# An antibody Fv against a Haloarcula DUF7344 protein

The target is a DUF7344 domain-containing protein from Haloarcula, a genus of salt-loving archaea. The site is largely helical and mixes hydrophobic side chains with acids and amides. All structures and binding effects described here come from computation, not measurement.

Target sequence: MTDTTPTQEAIYGFEIFRHETRIRIVEELSSDDVPVDCATLADELPEEPSISTQSASSQEQALHHLHLPVLDKTDVITYDADALQITMFDPDRLATLIEVTQNLLQSLETGSRSDSPHNSR

Starting Fv: VH: EVQLVQSGAEVKKPGASVKVSCKASGYNFKLYNIHWVRQAPGQGLEWIGYIVTGSGATTYRRKFQGRVTMTADTSTSTVYMELSSLRSEDTAVYYCARPLTPVYLGQFAYWGQGTLVTVSS VL: DVQVTQSPSSLSASVGDRVTITCRSSQSLLNVQGINALSWYLHKPGKAPQLLIYEASKRLSGVPDRFSGSGSGTDFTLTISSLQPEDFATYYCQQSLDEHSTFGQGTKVEIK

Folding the sequences together gives this model.
Amino acid sequence: MTDTTPTQEAIYGFEIFRHETRIRIVEELSSDDVPVDCATLADELPEEPSISTQSASSQEQALHHLHLPVLDKTDVITYDADALQITMFDPDRLATLIEVTQNLLQSLETGSRSDSPHNSR
Amino acid sequence: EVQLVQSGAEVKKPGASVKVSCKASGYNFKLYNIHWVRQAPGQGLEWIGYIVTGSGATTYRRKFQGRVTMTADTSTSTVYMELSSLRSEDTAVYYCARPLTPVYLGQFAYWGQGTLVTVSS
Amino acid sequence: DVQVTQSPSSLSASVGDRVTITCRSSQSLLNVQGINALSWYLHKPGKAPQLLIYEASKRLSGVPDRFSGSGSGTDFTLTISSLQPEDFATYYCQQSLDEHSTFGQGTKVEIK
């Protein structure tokens, strides 16, 4: 991201909250002490009988190559890809992203309506 | 298991205030907003507002603006809704509810058991 | 605020009947992400409301497949393909497009 505006922060929030696995990761990390190994986190995620959920080994690969790098980019975690460890989890950063994302969603919905609602708000 | 447990029934006189609690468990309290919904006898469901549990920010339906206050205590994972200047038409069952996913404002997948508030002389 | 109106206000039906309830919005519920911000709930006296359908057509896990939702924009439908004894209840639609959610007035489904 080249800009730290609320719009850019909300894009980070969308990246987390549109994907069920990333929601599960941040919920599990709220309960864990860091540092935590990628493999350990993969074992702790609920095994759903969904089509998208694979073995723990497949989930570990998805965490390492996809989900943890995305979460690291948001600054909600720090992921050491060489050590395969999550070394930091920032719950206050997560709360901020939730709020900014909610605010942007409301602003976009209001701005995208062509109707003149009575006295908006 | 996600649970929302509310405080017990209240009987109040007109002009008084009532404060209903909603204790959350089984999930990360700061990830999800808490909404309040009521149902008066013989009436439909009426949305009151929500609180962002991580920041304490609130949004209230205009009808309740000035009479309702929502607060969150993250140390006890509890939300409070206080309604002041009570009238007989405020007699209702009051529910707290949690959305299915973070950042979205509907889709109330989890509900408290309800708190009957009766306003009578 | 966006208003939603249900039809009918009540209906009588027998076990096994197909039941259809409509919900109309004063403005489009299709959000900027292309998702319809419309949910359906079941509510029985003495119990908390129960989410059935979200995003107009997605069935919540554990909800029987006889419940289905359809529609887009301003017009939405809840269908119960074969009414069961436990389905006699009041049904509500809910818009959640903006920060001020609203519920429809409800549709009471009664035994004939």

Binder residues carry the prefix HC (heavy chain) or LC (light chain), and unprefixed residues belong to the target. Numbering is sequential along each chain. Each variant is built on and compared with the incumbent, the best design so far.

## The heavy-chain loops

The first variant is HC N33D, at a CDR-H1 asparagine that hydrogen-bonds to Gln102. The predicted outcome for binding is a decline. No reliable binding mode emerges. Aspartate cannot donate a side-chain hydrogen bond and brings negative charge toward an acidic surface, either of which could be responsible.

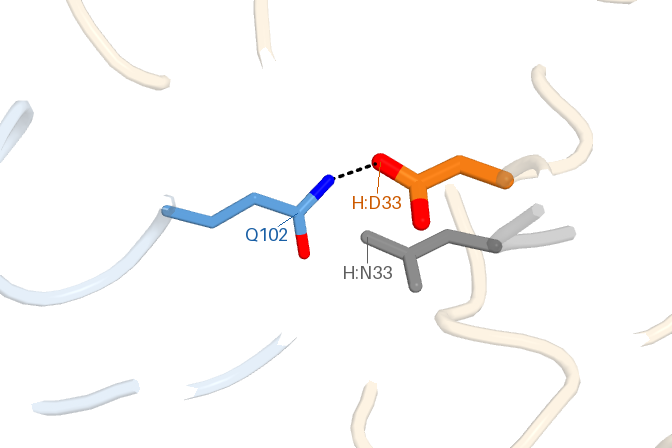
HC N33D beside Gln102, with the old side chain in gray, the new in orange and the target in blue. The close-ups each come from a single predicted structure, whose polar contacts are dashed; the discussion ignores those that don't recur across predictions.

HC G54H, at a CDR-H2 glycine that grazes Ala95, seems to leave predicted affinity about intact, and the incumbent stays. The histidine rests against Ala95 while HC Val103 loses contact with Ile98, so gain and loss may cancel.

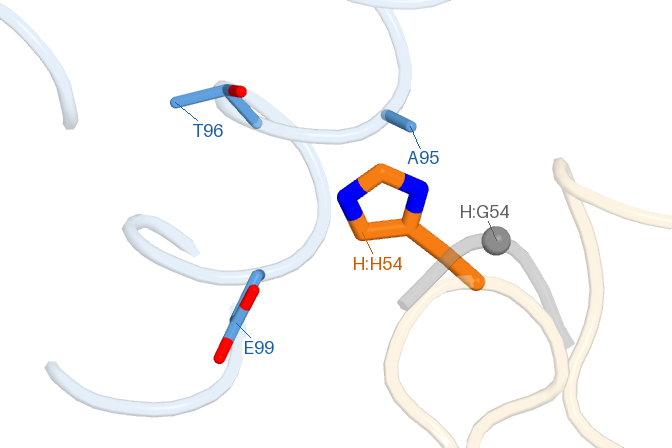
HC G54H with Ala95, Thr96 and Glu99.

The next variant combines HC P102L/Y104S with LC D98G. In CDR-H3, HC Pro102 lies against Phe17 and Ile23, and HC Tyr104 against Leu105, while LC Asp98 in CDR-L3 just reaches Gln106. Computed affinity stands far above that of the incumbent, and all three substitutions are carried forward.

HC Leu102 contacts Phe17, Glu27 and Ile98, HC Ser104 brushes Gln102, and LC Gly98 has no consistent partner. HC Leu31 gains Ala95 and HC Val52 gains Glu99, although HC Asn28 leaves Ser30 and LC Glu99 loses a backbone hydrogen bond with Gln106. Leucine may fill the hydrophobic patch better than proline, but the three contributions cannot be separated.

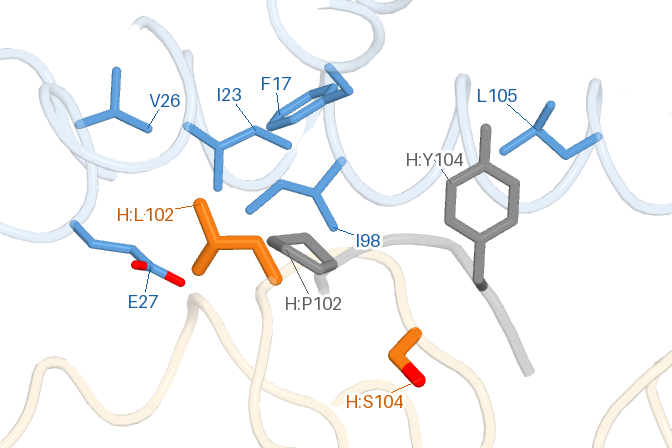
HC P102L/Y104S with Phe17, Ile23, Glu27, Ile98 and Leu105.

HC Ser55 in CDR-H2 hydrogen-bonds to Glu99. If you make HC S55N, modelled binding goes down sharply. The Fv can no longer be placed with confidence. The longer amide perhaps cannot reproduce the geometry of the short hydroxyl.

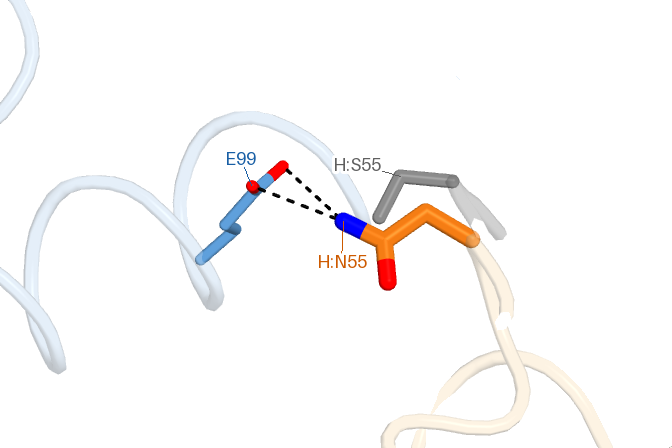
HC S55N beside Glu99.

## The light-chain loops and the heavy-chain flank

LC Q33L replaces a CDR-L1 glutamine that rests on Leu105. The expected result is weaker binding. Leucine keeps that contact and adds Phe14 and Arg18, but LC Leu30 loses a backbone hydrogen bond with Arg113 and LC Val32 stops packing against Glu109. The new contacts may draw the loop away from more useful ones.

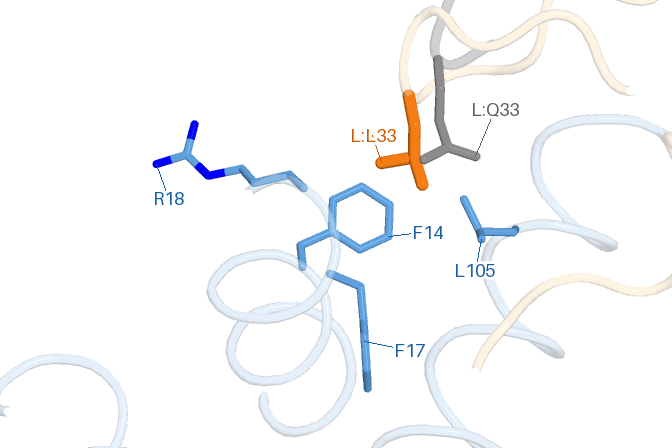
LC Q33L with Phe14, Phe17, Arg18 and Leu105.

HC Y32L, at a CDR-H1 tyrosine that now only skims Glu27, seems to diminish predicted affinity greatly. The leucine finds no lasting partner. HC Leu102 gains contacts, but HC Leu31, HC Val52 and HC Val103 lose their packing against Ile98, Glu99 and Gln102, respectively. The ring may therefore support the surrounding loops.

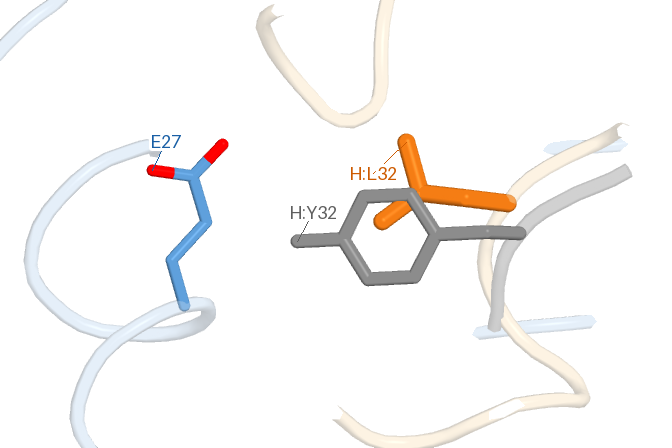
HC Y32L beside Glu27.

HC S55I/L105R with LC L97K alters three loops. HC Ser55 bonds to Glu99, HC Leu105 lightly touches Gln102, and LC Leu97 lies against Glu109 and Arg113. Modelled affinity falls far below the incumbent's. With no dependable structure the cause is uncertain, though the missing serine hydroxyl is one candidate.

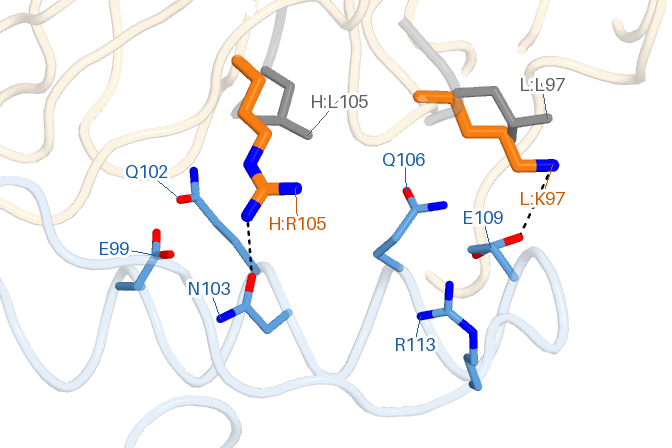
HC L105R and LC L97K with Glu99, Gln102, Gln106, Glu109 and Arg113.

If you make LC L97F, replacing the CDR-L3 leucine that meets Glu109 and Arg113, predicted binding goes down. Phenylalanine retains only Glu109. In CDR-L1, LC Asn31 picks up Glu109, but LC Val32 loses its hold on that residue and LC Leu30 its backbone bond with Arg113. The larger ring probably disturbs the adjacent loop.

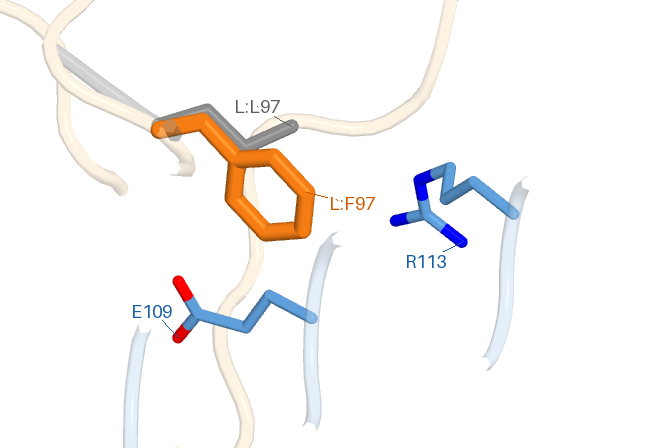
LC L97F with Glu109 and Arg113.

Another variant joins HC Y32V to LC L97I/E99I. Beforehand, HC Tyr32 grazes Glu27, LC Leu97 meets Glu109 and Arg113, and LC Glu99 rests on Gln106. The computed outcome is a decline in binding. Both isoleucines keep their predecessors' partners, the new valine has none, and HC Val103 gains a backbone hydrogen bond with Gln102. These contacts do not explain the decline, although loss of the tyrosine ring may contribute.

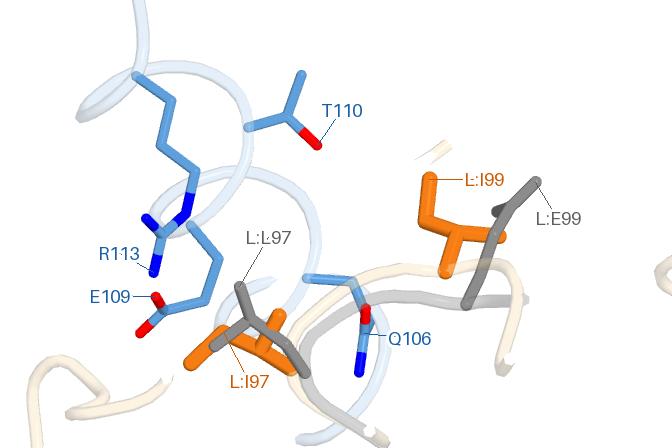
LC L97I/E99I with Gln106, Glu109, Thr110 and Arg113.

HC Val52 lies against Glu99, LC Asn31 brushes Glu109, and LC Glu99 contacts Gln106. HC V52Q with LC N31D/E99Q appears to reduce modelled affinity severely. HC Gln52 only skims Glu99, Gln102 and Asn103, LC Asp31 disengages, and LC Gln99 keeps Gln106. Despite some new packing elsewhere, the hydrogen bond from HC Ser55 to Glu99 disappears, as do the CDR-L1 backbone bonds with Arg113. Those losses, or repulsion between LC Asp31 and Glu109, could account for the result.

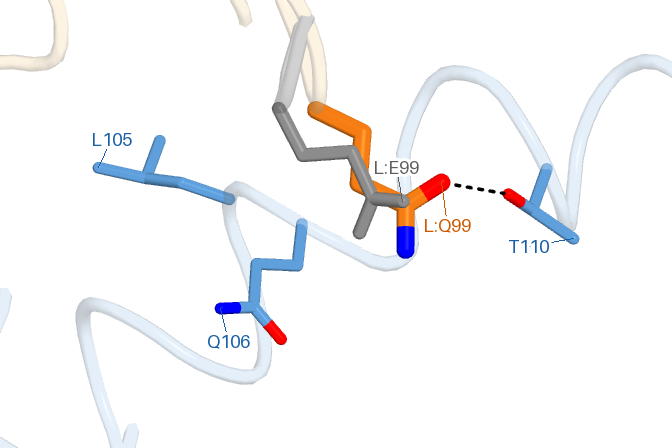
LC E99Q with Leu105, Gln106 and Thr110, the old binder superimposed on the new pose.

## Around Glu27 and Glu99

HC Y32Q puts an amide in place of the tyrosine that skims Glu27. Predicted affinity stands far below that of the incumbent. The glutamine just reaches Ile23 and the Fv shifts, separating HC Val52 from Glu99 and breaking the CDR-L1 backbone bonds with Arg113. Such distant effects again suggest a structural role for the tyrosine.

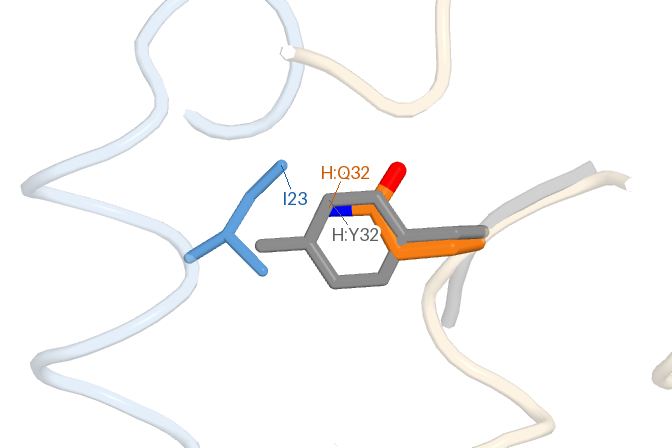
HC Y32Q beside Ile23, the old binder superimposed on the new pose.

If you make HC S55R, exchanging the hydroxyl bonded to Glu99 for a positive charge, computed binding drops steeply. No convincing complex results. Arginine could in principle pair with glutamate, but together with the asparagine and isoleucine variants, this one suggests that the position needs a small side chain.

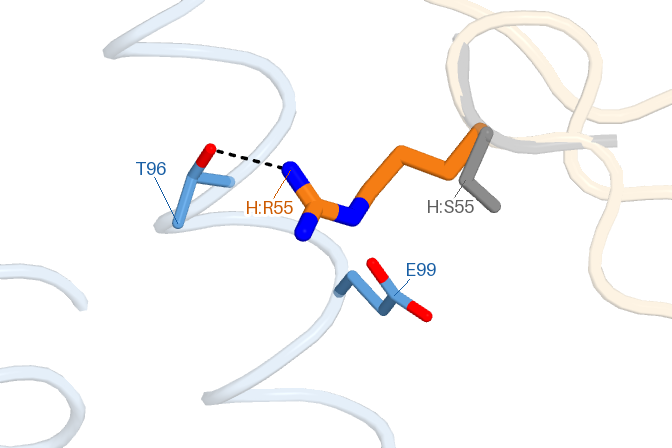
HC S55R with Thr96 and Glu99.

HC L102W enlarges the CDR-H3 residue seated against Phe17, Glu27 and Ile98. The predicted outcome is a large decline in binding. The placement of the Fv becomes uncertain, plausibly because the indole is too bulky for a space that accepts proline or leucine.

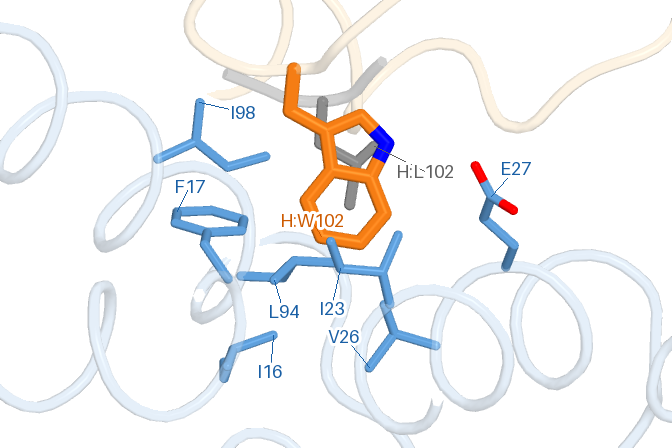
HC L102W among Phe17, Ile23, Val26, Glu27, Leu94 and Ile98.

## The rim at Asp92

HC K30I, at a CDR-H1 lysine that forms a salt bridge with Asp92, seems to enhance modelled affinity, and it joins the incumbent. Isoleucine lies across Pro91, Asp92 and Ala95. An exposed salt bridge often yields little net energy because water competes for both charges, so covering this partly nonpolar patch may be worth more.

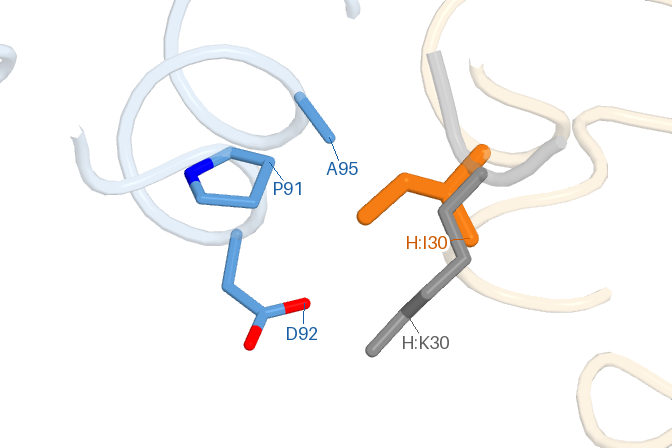
HC K30I with Pro91, Asp92 and Ala95.

HC G54H returns in this background, where the glycine has no regular target contact. Expected affinity stands above the incumbent's, and the substitution is kept. Histidine packs against Asp92 and Ala95 and hydrogen-bonds to Asp92, while HC Leu102 gains a backbone bond with Gln102. Removing HC Lys30 may have freed Asp92 for a new partner, though the CDR-H3 and CDR-L3 substitutions also distinguish this background from the earlier one.

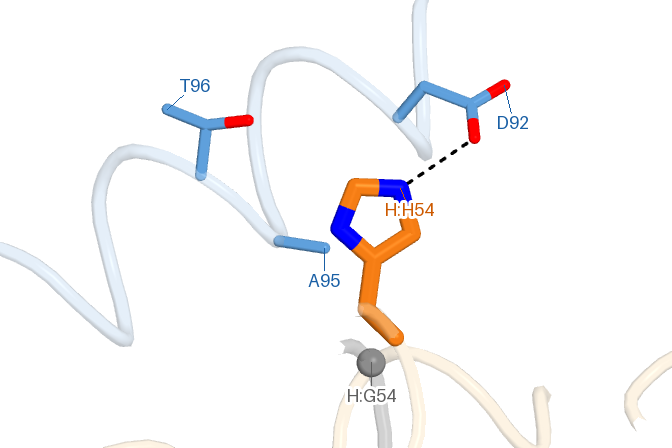
HC G54H with Asp92, Ala95 and Thr96.

## The helix from Gln102 to Glu109

LC Val32 contacts Leu108 and Glu109 and has a backbone hydrogen bond with the latter. LC Gly98 now grazes Gln106, on which LC Glu99 rests. If you make LC V32Y/G98L/E99T, predicted binding goes down. The tyrosine lies against Phe14 and Leu105 instead, LC Leu98 meets Glu109, and LC Thr99 keeps Gln106. HC Leu31 loses Ile98, HC Tyr50 loses its hydrogen bond to Gln106, and the backbone bond of HC Leu102 moves from Gln102 to Glu27. The added bulk may unsettle the seating of both chains.

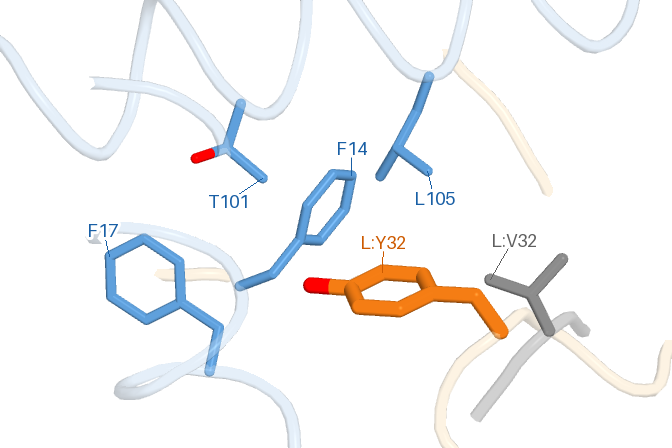
LC V32Y with Phe14, Phe17, Thr101 and Leu105, the old binder superimposed on the new pose.

HC V103S replaces a CDR-H3 valine that contacts Phe17 and Gln102 and has a backbone bond with the latter. The computed outcome is essentially no change in binding, and the incumbent stays. Serine keeps only Phe17, but a new backbone bond between HC Leu102 and Glu27 may compensate.

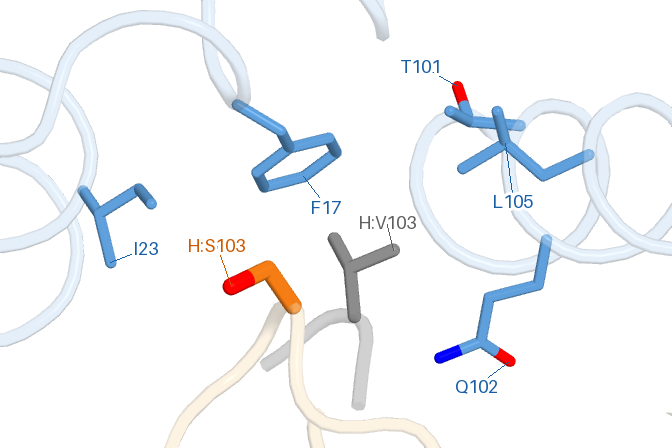
HC V103S with Phe17, Ile23, Thr101, Gln102 and Leu105.

## The whole interface

The highest-ranked design carries HC K30I/G54H/P102L/Y104S and LC D98G. It is predicted to bind far better than the starting Fv, and its interface is modelled with confidence.

Final Fv: VH: EVQLVQSGAEVKKPGASVKVSCKASGYNFILYNIHWVRQAPGQGLEWIGYIVTHSGATTYRRKFQGRVTMTADTSTSTVYMELSSLRSEDTAVYYCARPLTLVSLGQFAYWGQGTLVTVSS VL: DVQVTQSPSSLSASVGDRVTITCRSSQSLLNVQGINALSWYLHKPGKAPQLLIYEASKRLSGVPDRFSGSGSGTDFTLTISSLQPEDFATYYCQQSLGEHSTFGQGTKVEIK

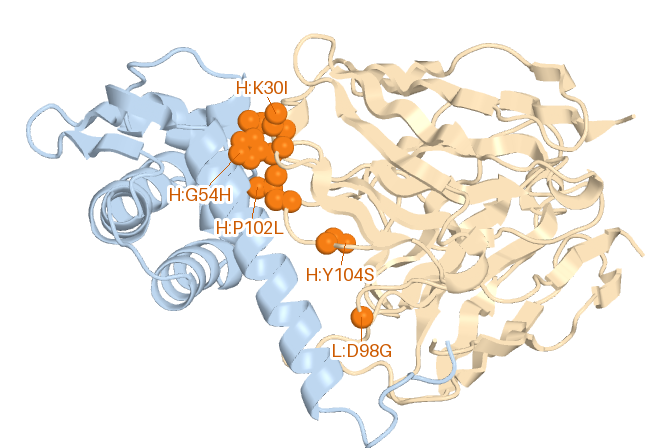
The final complex, with the target in pale blue, the binder in pale orange and side chains that differ from the start as orange spheres.

The predictions favor a medium-sized aliphatic residue, HC Leu102, against Phe17 and Ile98, although its benefit is seen only alongside HC Ser104 and LC Gly98. At the rim they favor HC Ile30 over Pro91 and Ala95, with HC His54 bonding to Asp92. Along the helix they prefer compact, neutral hydrogen-bonding groups: HC Ser55 for Glu99 and HC Asn33 for Gln102. Modest aliphatic side chains, LC Val32 and LC Leu97, suit the stretch from Leu108 to Arg113. HC Tyr32 is best retained despite its slight direct contact, whereas HC Val103 tolerates serine.

The predictions disfavor larger residues in place of HC Ser55, tryptophan for HC Leu102, aspartate for HC Asn33, and light-chain substitutions that add hydrophobic surface at the cost of backbone hydrogen bonds with Glu109 or Arg113.